The target is a bacterial Mur ligase family protein, and the starting design is an 80-residue minibinder.

Target sequence: SENAKYFVFESDEYERHFMPYHPEYSIITNIDFDHPDYFTSLEDVFNAFNDYAKQITKGLFVYGEDAELRKITANAPIYYYGFDAEGNDFVARDLRRSTTGSTFTVHFRGQELGQFHIPTFGRHNTMNATAVIGLLYTAGFDLNLV

Starting binder sequence: MERLRFEYRVNGRRVRADIVPFRAILIVDLYLDPDDDSPPITVVIPVGNWDEEKVYESFGLKIIVSKKDGKRVIEAYPLN

The predicted pose of the binder on its target:
Amino acid sequence: SENAKYFVFESDEYERHFMPYHPEYSIITNIDFDHPDYFTSLEDVFNAFNDYAKQITKGLFVYGEDAELRKITANAPIYYYGFDAEGNDFVARDLRRSTTGSTFTVHFRGQELGQFHIPTFGRHNTMNATAVIGLLYTAGFDLNLV
Amino acid sequence: MERLRFEYRVNGRRVRADIVPFRAILIVDLYLDPDDDSPPITVVIPVGNWDEEKVYESFGLKIIVSKKDGKRVIEAYPLN
Repeated sequence: SENAKYFVFESDEYERHFMPYHPEYSIITNIDFDHPDYFTSLEDVFNAFNDYAKQITKGLFVYGEDAELRKITANAPIYYYGFDAEGNDFVARDLRRSTTGSTFTVHFRGQELGQFHIPTFGRHNTMNATAVIGLLYTAGFDLNLV
Repeated sequence: MERLRFEYRVNGRRVRADIVPFRAILIVDLYLDPDDDSPPITVVIPVGNWDEEKVYESFGLKIIVSKKDGKRVIEAYPLN
């Protein structure tokens, strides 16, 4: 429920030995430049992302409009997502605000997959939804799950 | 003790979240049909320095990461 709080008590000396096992598909989100410690921790974030990316077995979806994220390498295919049609595999287009949220279309390498609605606003939320749509399409799931 | 697990609703649909810290990132597994053996959507979120509190709002969740008394703390609240 919305009032649930959880604490994770952990010893971090064992995390180097316990990588989450064998996810088939994963989304790597944009690095949030609004956080004040971005520059002091960028290398640590990138290294963790890159080590994680090597565990993905079937497909990795990476925000394609961040030059640092473009440096990620993986053993599985990498699909880029974003707004820029020439640089990304999954592209959000025609983002429009409605009274209840946002509508937009998603295209895979030029092919329109459909028109989608989310109950939120802004480019950030549209990009996250585009990544999810791309994952679901690639994995063969029903695109009505959002 | 190493995972934050809970169910919530996104657009009326049940979703189960499993959240695990890993170094300077969070690994978030979202199960869109918790009663099915379907694989999760896994989303990876940057954290960086845990000493600085950070808030992420995405996937129907508000996620707060911080460090309190030397322990990494993850809080998650469904967005209604």

All structures, and every gain or loss in binding described here, come from computation and have not been checked by experiment.

The first mutant, N11G + P21V, decreases predicted affinity relative to the starting design, which serves as the baseline. Binder Asn11, in a loop, only grazes target Pro119, and Pro21, in strand 2, only grazes target Glu15. The mutant cannot be placed reliably on the target. Such marginal contacts do not explain the loss, although both substitutions could loosen the binder's backbone.

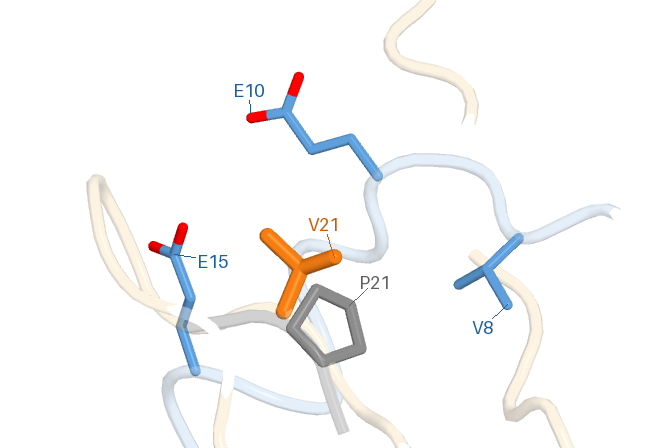
P21V near target Val8, Glu10 and Glu15, with the old side chain in gray, the new one in orange and target residues in blue. Here and below, any dashes link polar atoms that lie close in one sampled model; the text follows the consensus of the predictions, so the two can differ.

L4V + F22Y + T42S is predicted to be harmless, but no improvement. In binder strand 1, Val4 rests against target Phe7, whereas Leu4 met Tyr6. Tyr22 keeps the contact of Phe22 with target Met19 but loses Ala48. In strand 4, Ser42 preserves the contact with target Ser26 and the backbone pairing with Ile27, so the threonine methyl group appears dispensable. The baseline is unchanged.

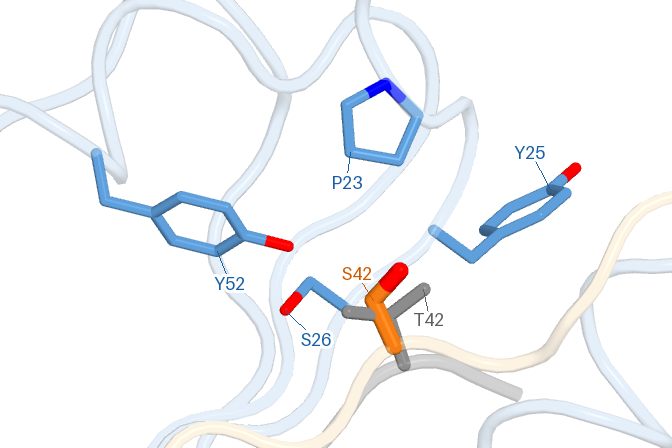
T42S with target Pro23, Tyr25, Ser26 and Tyr52.

With E2K + K54P, the modelled interface deteriorates, and the mutant is dropped. Binder Glu2 has only a faint contact with target Val8, but Lys54, in strand 5, lies against target His35 and forms a salt bridge with Asp37. No dependable binding arrangement emerges for the mutant. Proline cannot make that salt bridge and tends to disrupt strands, which makes it the likelier cause, though the charge reversal at position 2 may contribute.

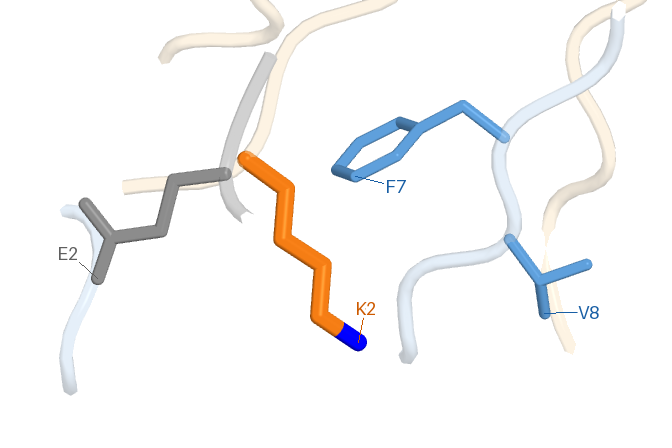
E2K beside target Phe7 and Val8.

P21E decreases predicted affinity sharply and is rejected. Binder Pro21 hardly reaches target Glu15, yet without it the binder's placement is again uncertain. Both mutants lacking this proline fare poorly, suggesting that its ring holds the backbone in a useful shape. Glutamate may also be repelled by nearby target Glu10 and Glu15.

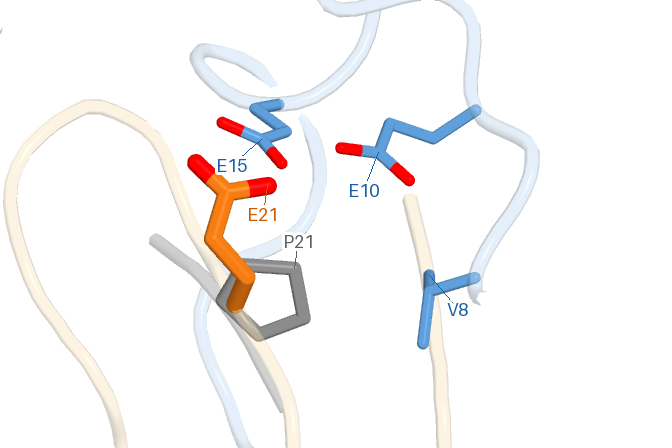
P21E laid onto the earlier design's pose, with target Val8, Glu10 and Glu15.

I45F is predicted to be very helpful. Ile45, in binder strand 4, only brushes target Thr29 and Phe49, whereas Phe45 packs properly against Thr29. Binder Ile25 also gains a contact with target Tyr52. The larger ring probably fills space beside the paired strands and seats the neighboring hydrophobic residues more closely. This mutant becomes the baseline.

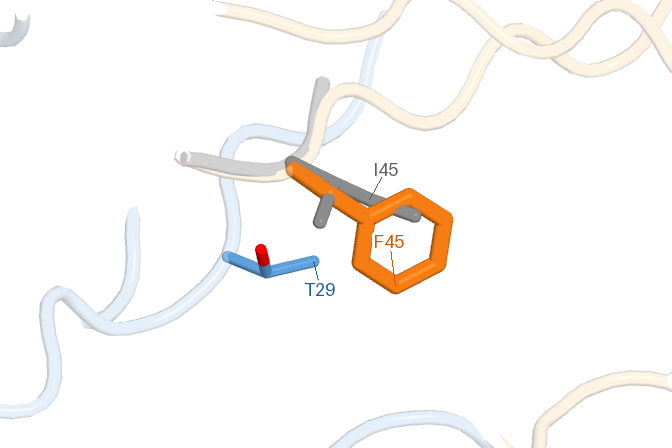
I45F against target Thr29.

The modelled interface deteriorates severely with T42L, which is not retained. Binder Thr42 sits against target Ser26 and pairs through its backbone with Ile27, but the leucine mutant has no well-defined position on the target. Since serine preserves these contacts, the likely problem is that leucine is too bulky for the site and has no hydroxyl group.

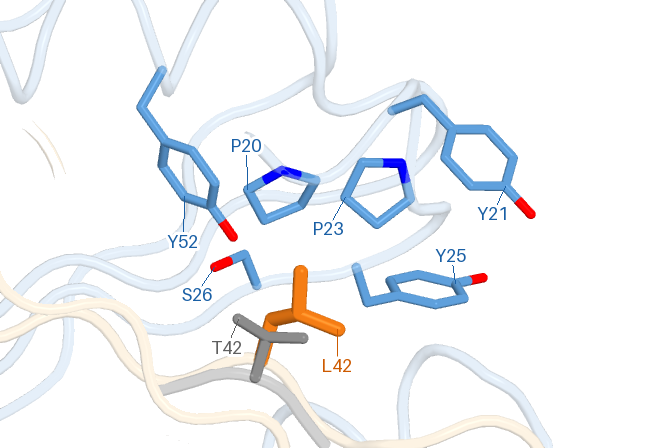
T42L among target Tyr21, Pro23, Tyr25, Ser26 and Tyr52.

E2D leaves predicted affinity essentially unchanged. Glu2, near the binder's amino terminus, lies against target Phe7 and Phe9 in this baseline, and the shorter aspartate only skims them. That packing seems to contribute little, and the baseline keeps Glu2.

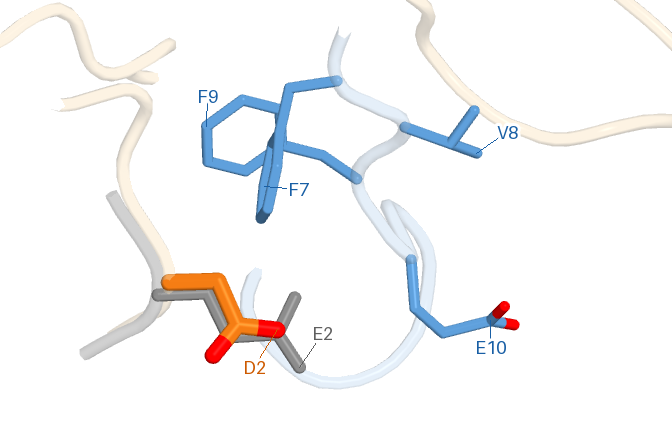
E2D near target Phe7, Val8, Phe9 and Glu10.

For V20F + T42S, predicted affinity increases. Val20, in binder strand 2, has no consistent partner, while Phe20 reaches the aromatic ring of target Tyr21. Ser42 keeps the threonine's interactions and adds hydrogen bonds to target Tyr21 and Tyr52, contact with Pro23 and backbone pairing with Tyr25. Binder Ile25 picks up target Val45, although binder Asn49 loses a hydrogen bond to Ser41. A small hydroxyl side chain plausibly suits this tyrosine-lined site, but T42S also appeared in a neutral mutant, and neither substitution is tested alone. Both enter the baseline.

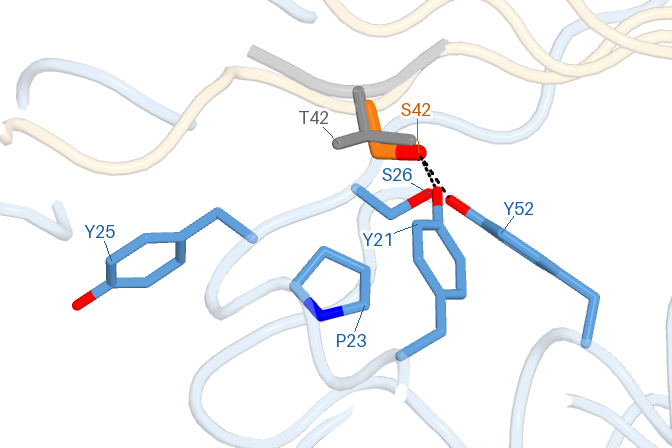
T42S surrounded by target Tyr21, Pro23, Tyr25, Ser26 and Tyr52.

P39Q + G48Q is predicted to be very harmful. Both substitutions lie in binder loops and add interactions locally. Gln39 keeps the proline's contact with target Glu24 and hydrogen-bonds to its backbone. Gln48 meets target Tyr38 and Val45 and bonds to the Tyr38 backbone, where glycine only skirted Ser41 and Val45. However, binder Ser42 loses target Pro23 and its hydrogen bond to Tyr52, and Ile25 loses Val45. The new side chains may shift the binder away from these more central contacts, and neither is kept.

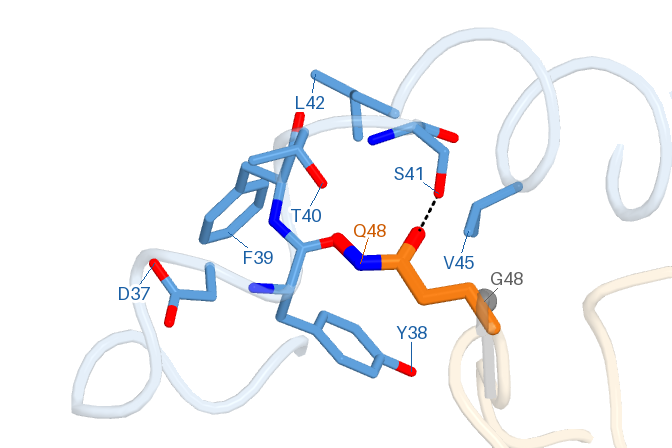
G48Q beside target Asp37, Tyr38, Ser41 and Val45.

With E52V, the modelled interface is neither better nor worse. Glu52, in a binder loop, has no lasting contact, and valine comes only just within reach of target His35. Small changes elsewhere appear to balance: binder Val73 gains target Tyr6 as Leu4 loses it, and Glu2 gains contacts as Phe22 loses target Phe18. The baseline stands.

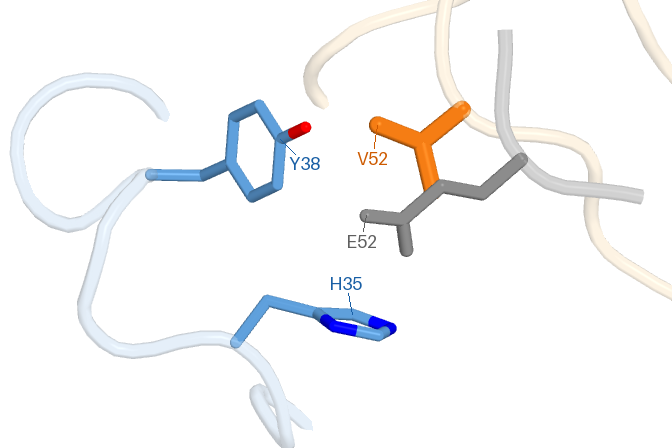
E52V near target His35 and Tyr38.

Predicted affinity decreases with E7N + R23A, so neither substitution is adopted. Glu7, in binder strand 1, has only a slight contact with target Glu2, which asparagine lacks. In the loop after strand 2, Ala23 retains the backbone hydrogen bond to target Glu15 but gives up the arginine's salt bridge with Asp51 and its packing against Ala48. Binder Phe22 and Ile25 also lose target Ala48 and Val45, respectively. Removal of the arginine is the more plausible cause, although this pair does not isolate it.

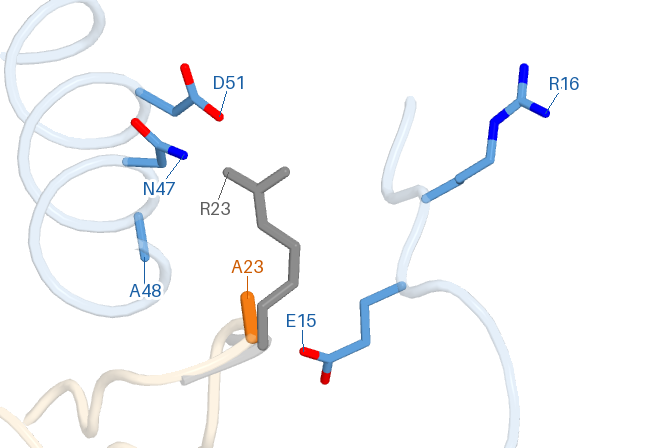
R23A with target Glu15, Asn47, Ala48 and Asp51.

I41W is predicted to be harmless, with no net gain. Ile41, in binder strand 4, contacts target Leu135, and tryptophan extends this to Tyr25 and Phe141. Meanwhile, binder Phe20 and Asp29 lose their interactions with target Tyr21, and Ile25 loses Tyr52. The hydrophobic patch accepts a large ring, apparently at the expense of the fit elsewhere. Ile41 stays in the baseline.

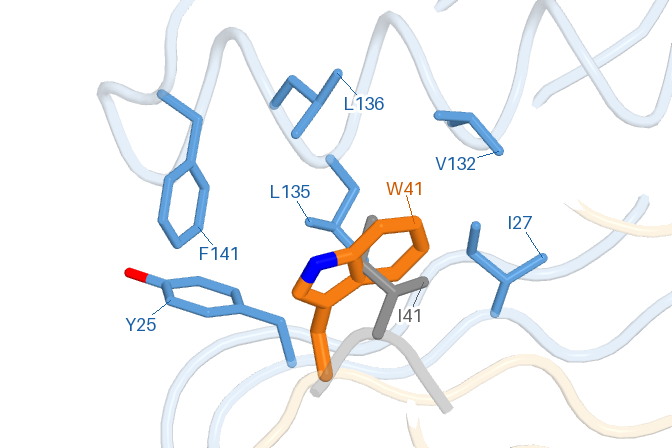
I41W with target Tyr25, Ile27, Leu135 and Phe141.

R23I causes a large decrease in predicted affinity and is discarded. Binder Ile23 keeps the backbone hydrogen bond to target Glu15 and the contact with Ala48, and even adds Arg16, but it cannot form the salt bridge with Asp51. Neighboring Phe22 trades target Phe18 for Asp51 and Tyr52, and Ile25 again loses Val45. Together with the alanine mutant, this suggests that position 23 needs the charge and reach of arginine, for which nonpolar packing is no substitute.

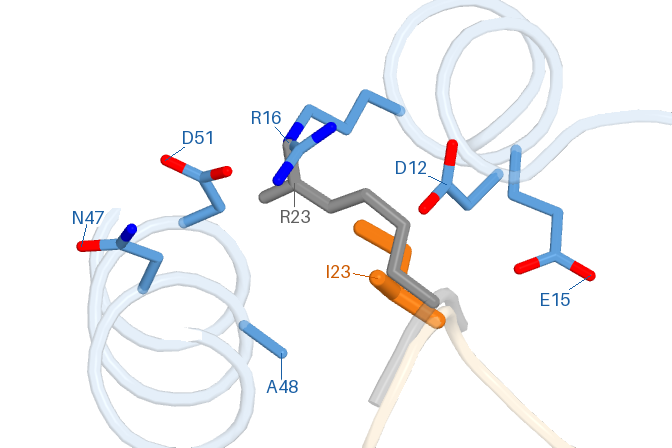
R23I among target Glu15, Arg16, Ala48 and Asp51.

I25N is also predicted to be strongly harmful. Ile25, in binder strand 3, nestles against Val45, Ala48, Phe49 and Tyr52 of a target helix, and asparagine retains only Phe49. Nearby, binder Phe22 loses target Phe18 and Ala48, and Ala24 loses Asp44. A polar amide is probably costly to bury on this hydrophobic face, and a new salt bridge from binder Arg72 to target Asp12 does not compensate. The baseline retains isoleucine.

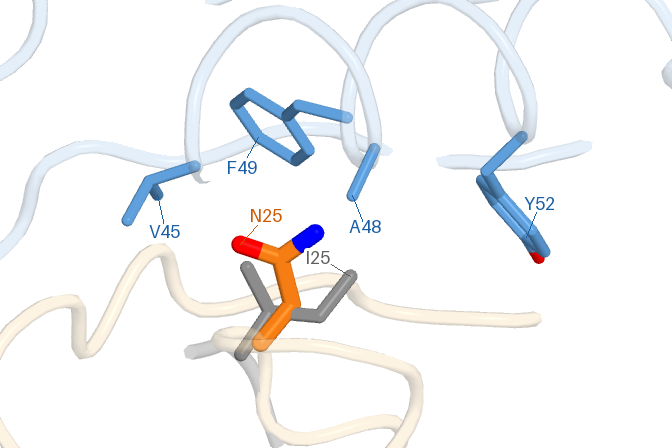
I25N facing target Val45, Ala48, Phe49 and Tyr52.

E7K + K71D has no appreciable effect on predicted affinity. Binder Lys7 loses the glutamate's marginal contact with target Glu2. In strand 7, Asp71 touches target Val8 where Lys71 touched Phe9, and adjacent Arg72 gains a hydrogen bond to the target's Glu10 backbone. Neither charge seems critical, unless the two reversals offset each other. The pair is not carried forward.

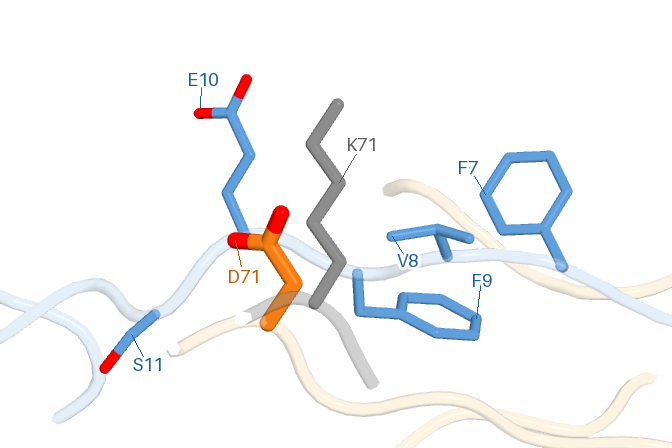
K71D alongside target Val8, Phe9 and Glu10.

The modelled interface improves with P39N + E52V + Y56F. Binder Asn39 maintains the proline's contact with target Glu24. Val52 now rests against target Asp37, and Phe56, in strand 5, lightly touches Tyr38, where neither original residue had a stable partner. Binder Arg5 and Arg72 gain hydrogen bonds to target Lys5 and Glu10, while Ser58 and Phe59 lose Asn128. Removing a negative charge near Asp37 could help, but E52V alone is neutral, so the gain presumably requires at least one of the other substitutions. All three join the baseline.

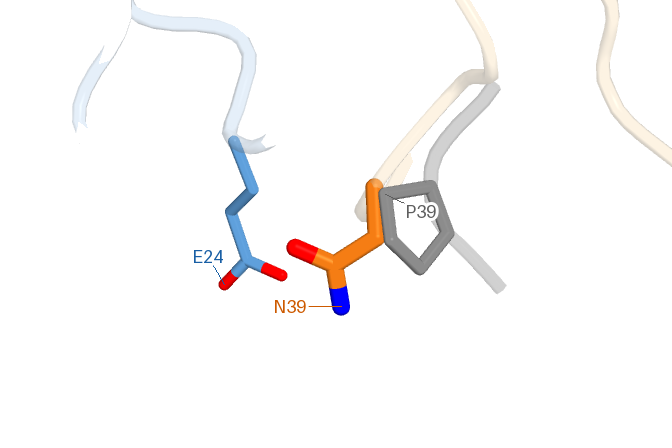
P39N next to target Glu24.

With E2I + R72K + E75D, predicted affinity decreases steeply. Binder Ile2 preserves the contacts with target Phe7 and Phe9. In strand 7, Lys72 still pairs with the backbone of target Phe9 but loses the arginine's salt bridge with Glu15, hydrogen bond to Glu10 and packing against Asp12. The shorter Asp75 scarcely reaches target Tyr6, which Glu75 lay against, and binder Arg23 loses its backbone bond to Glu15. The branched guanidinium group of arginine may serve this acidic loop better than the amine of lysine, though the substitutions are not tested separately. The baseline is retained.

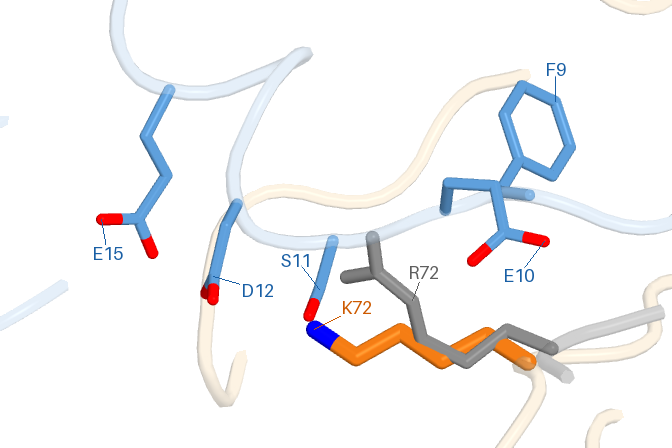
R72K with target Phe9, Glu10, Asp12 and Glu15.

The best design overall carries V20F + P39N + T42S + I45F + E52V + Y56F. Its interface is modelled with confidence, and its predicted affinity is far higher than that of the starting design.

Final binder sequence: MERLRFEYRVNGRRVRADIFPFRAILIVDLYLDPDDDSNPISVVFPVGNWDVEKVFESFGLKIIVSKKDGKRVIEAYPLN

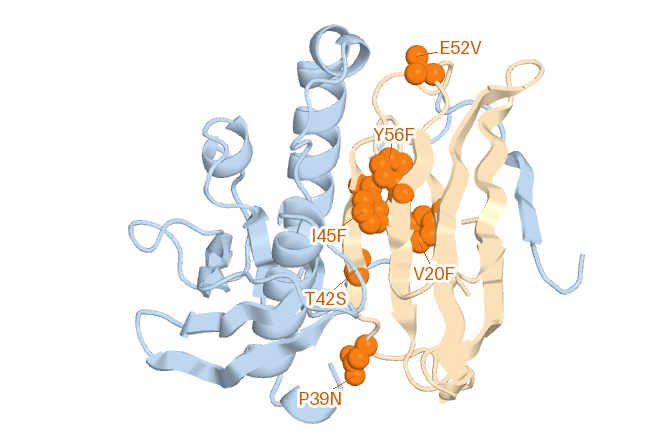
The final complex, with the target in pale blue, the binder in pale orange and side chains that differ from the start as orange spheres.

The predictions favor a binder that pairs its strands with the target's, with positions 42 and 44 along target Tyr25 to Thr29, and positions 72, 74 and 76 along Lys5 to Phe9. Position 42 suits a small hydroxyl side chain, and position 45 an aromatic ring against target Thr29, the clearest single gain. Position 25 needs a hydrophobic side chain for the helix face of Val45, Ala48, Phe49 and Tyr52, with binder Phe22, Ile27 and Val44 packing alongside. Arginine is preferred at position 23, opposite target Asp51, and probably at position 72, opposite Glu15. Phe20 against target Tyr21, and the set of Asn39, Val52 and Phe56, are supported only in combination.

The predictions disfavor bulk at position 42, a polar residue at 25, a nonpolar residue at 23 and replacement of Pro21. With less certainty, they also argue against proline at 54 and paired glutamines at 39 and 48. Extra contacts at the margins bring no predicted benefit when they disturb the packing around the central strands.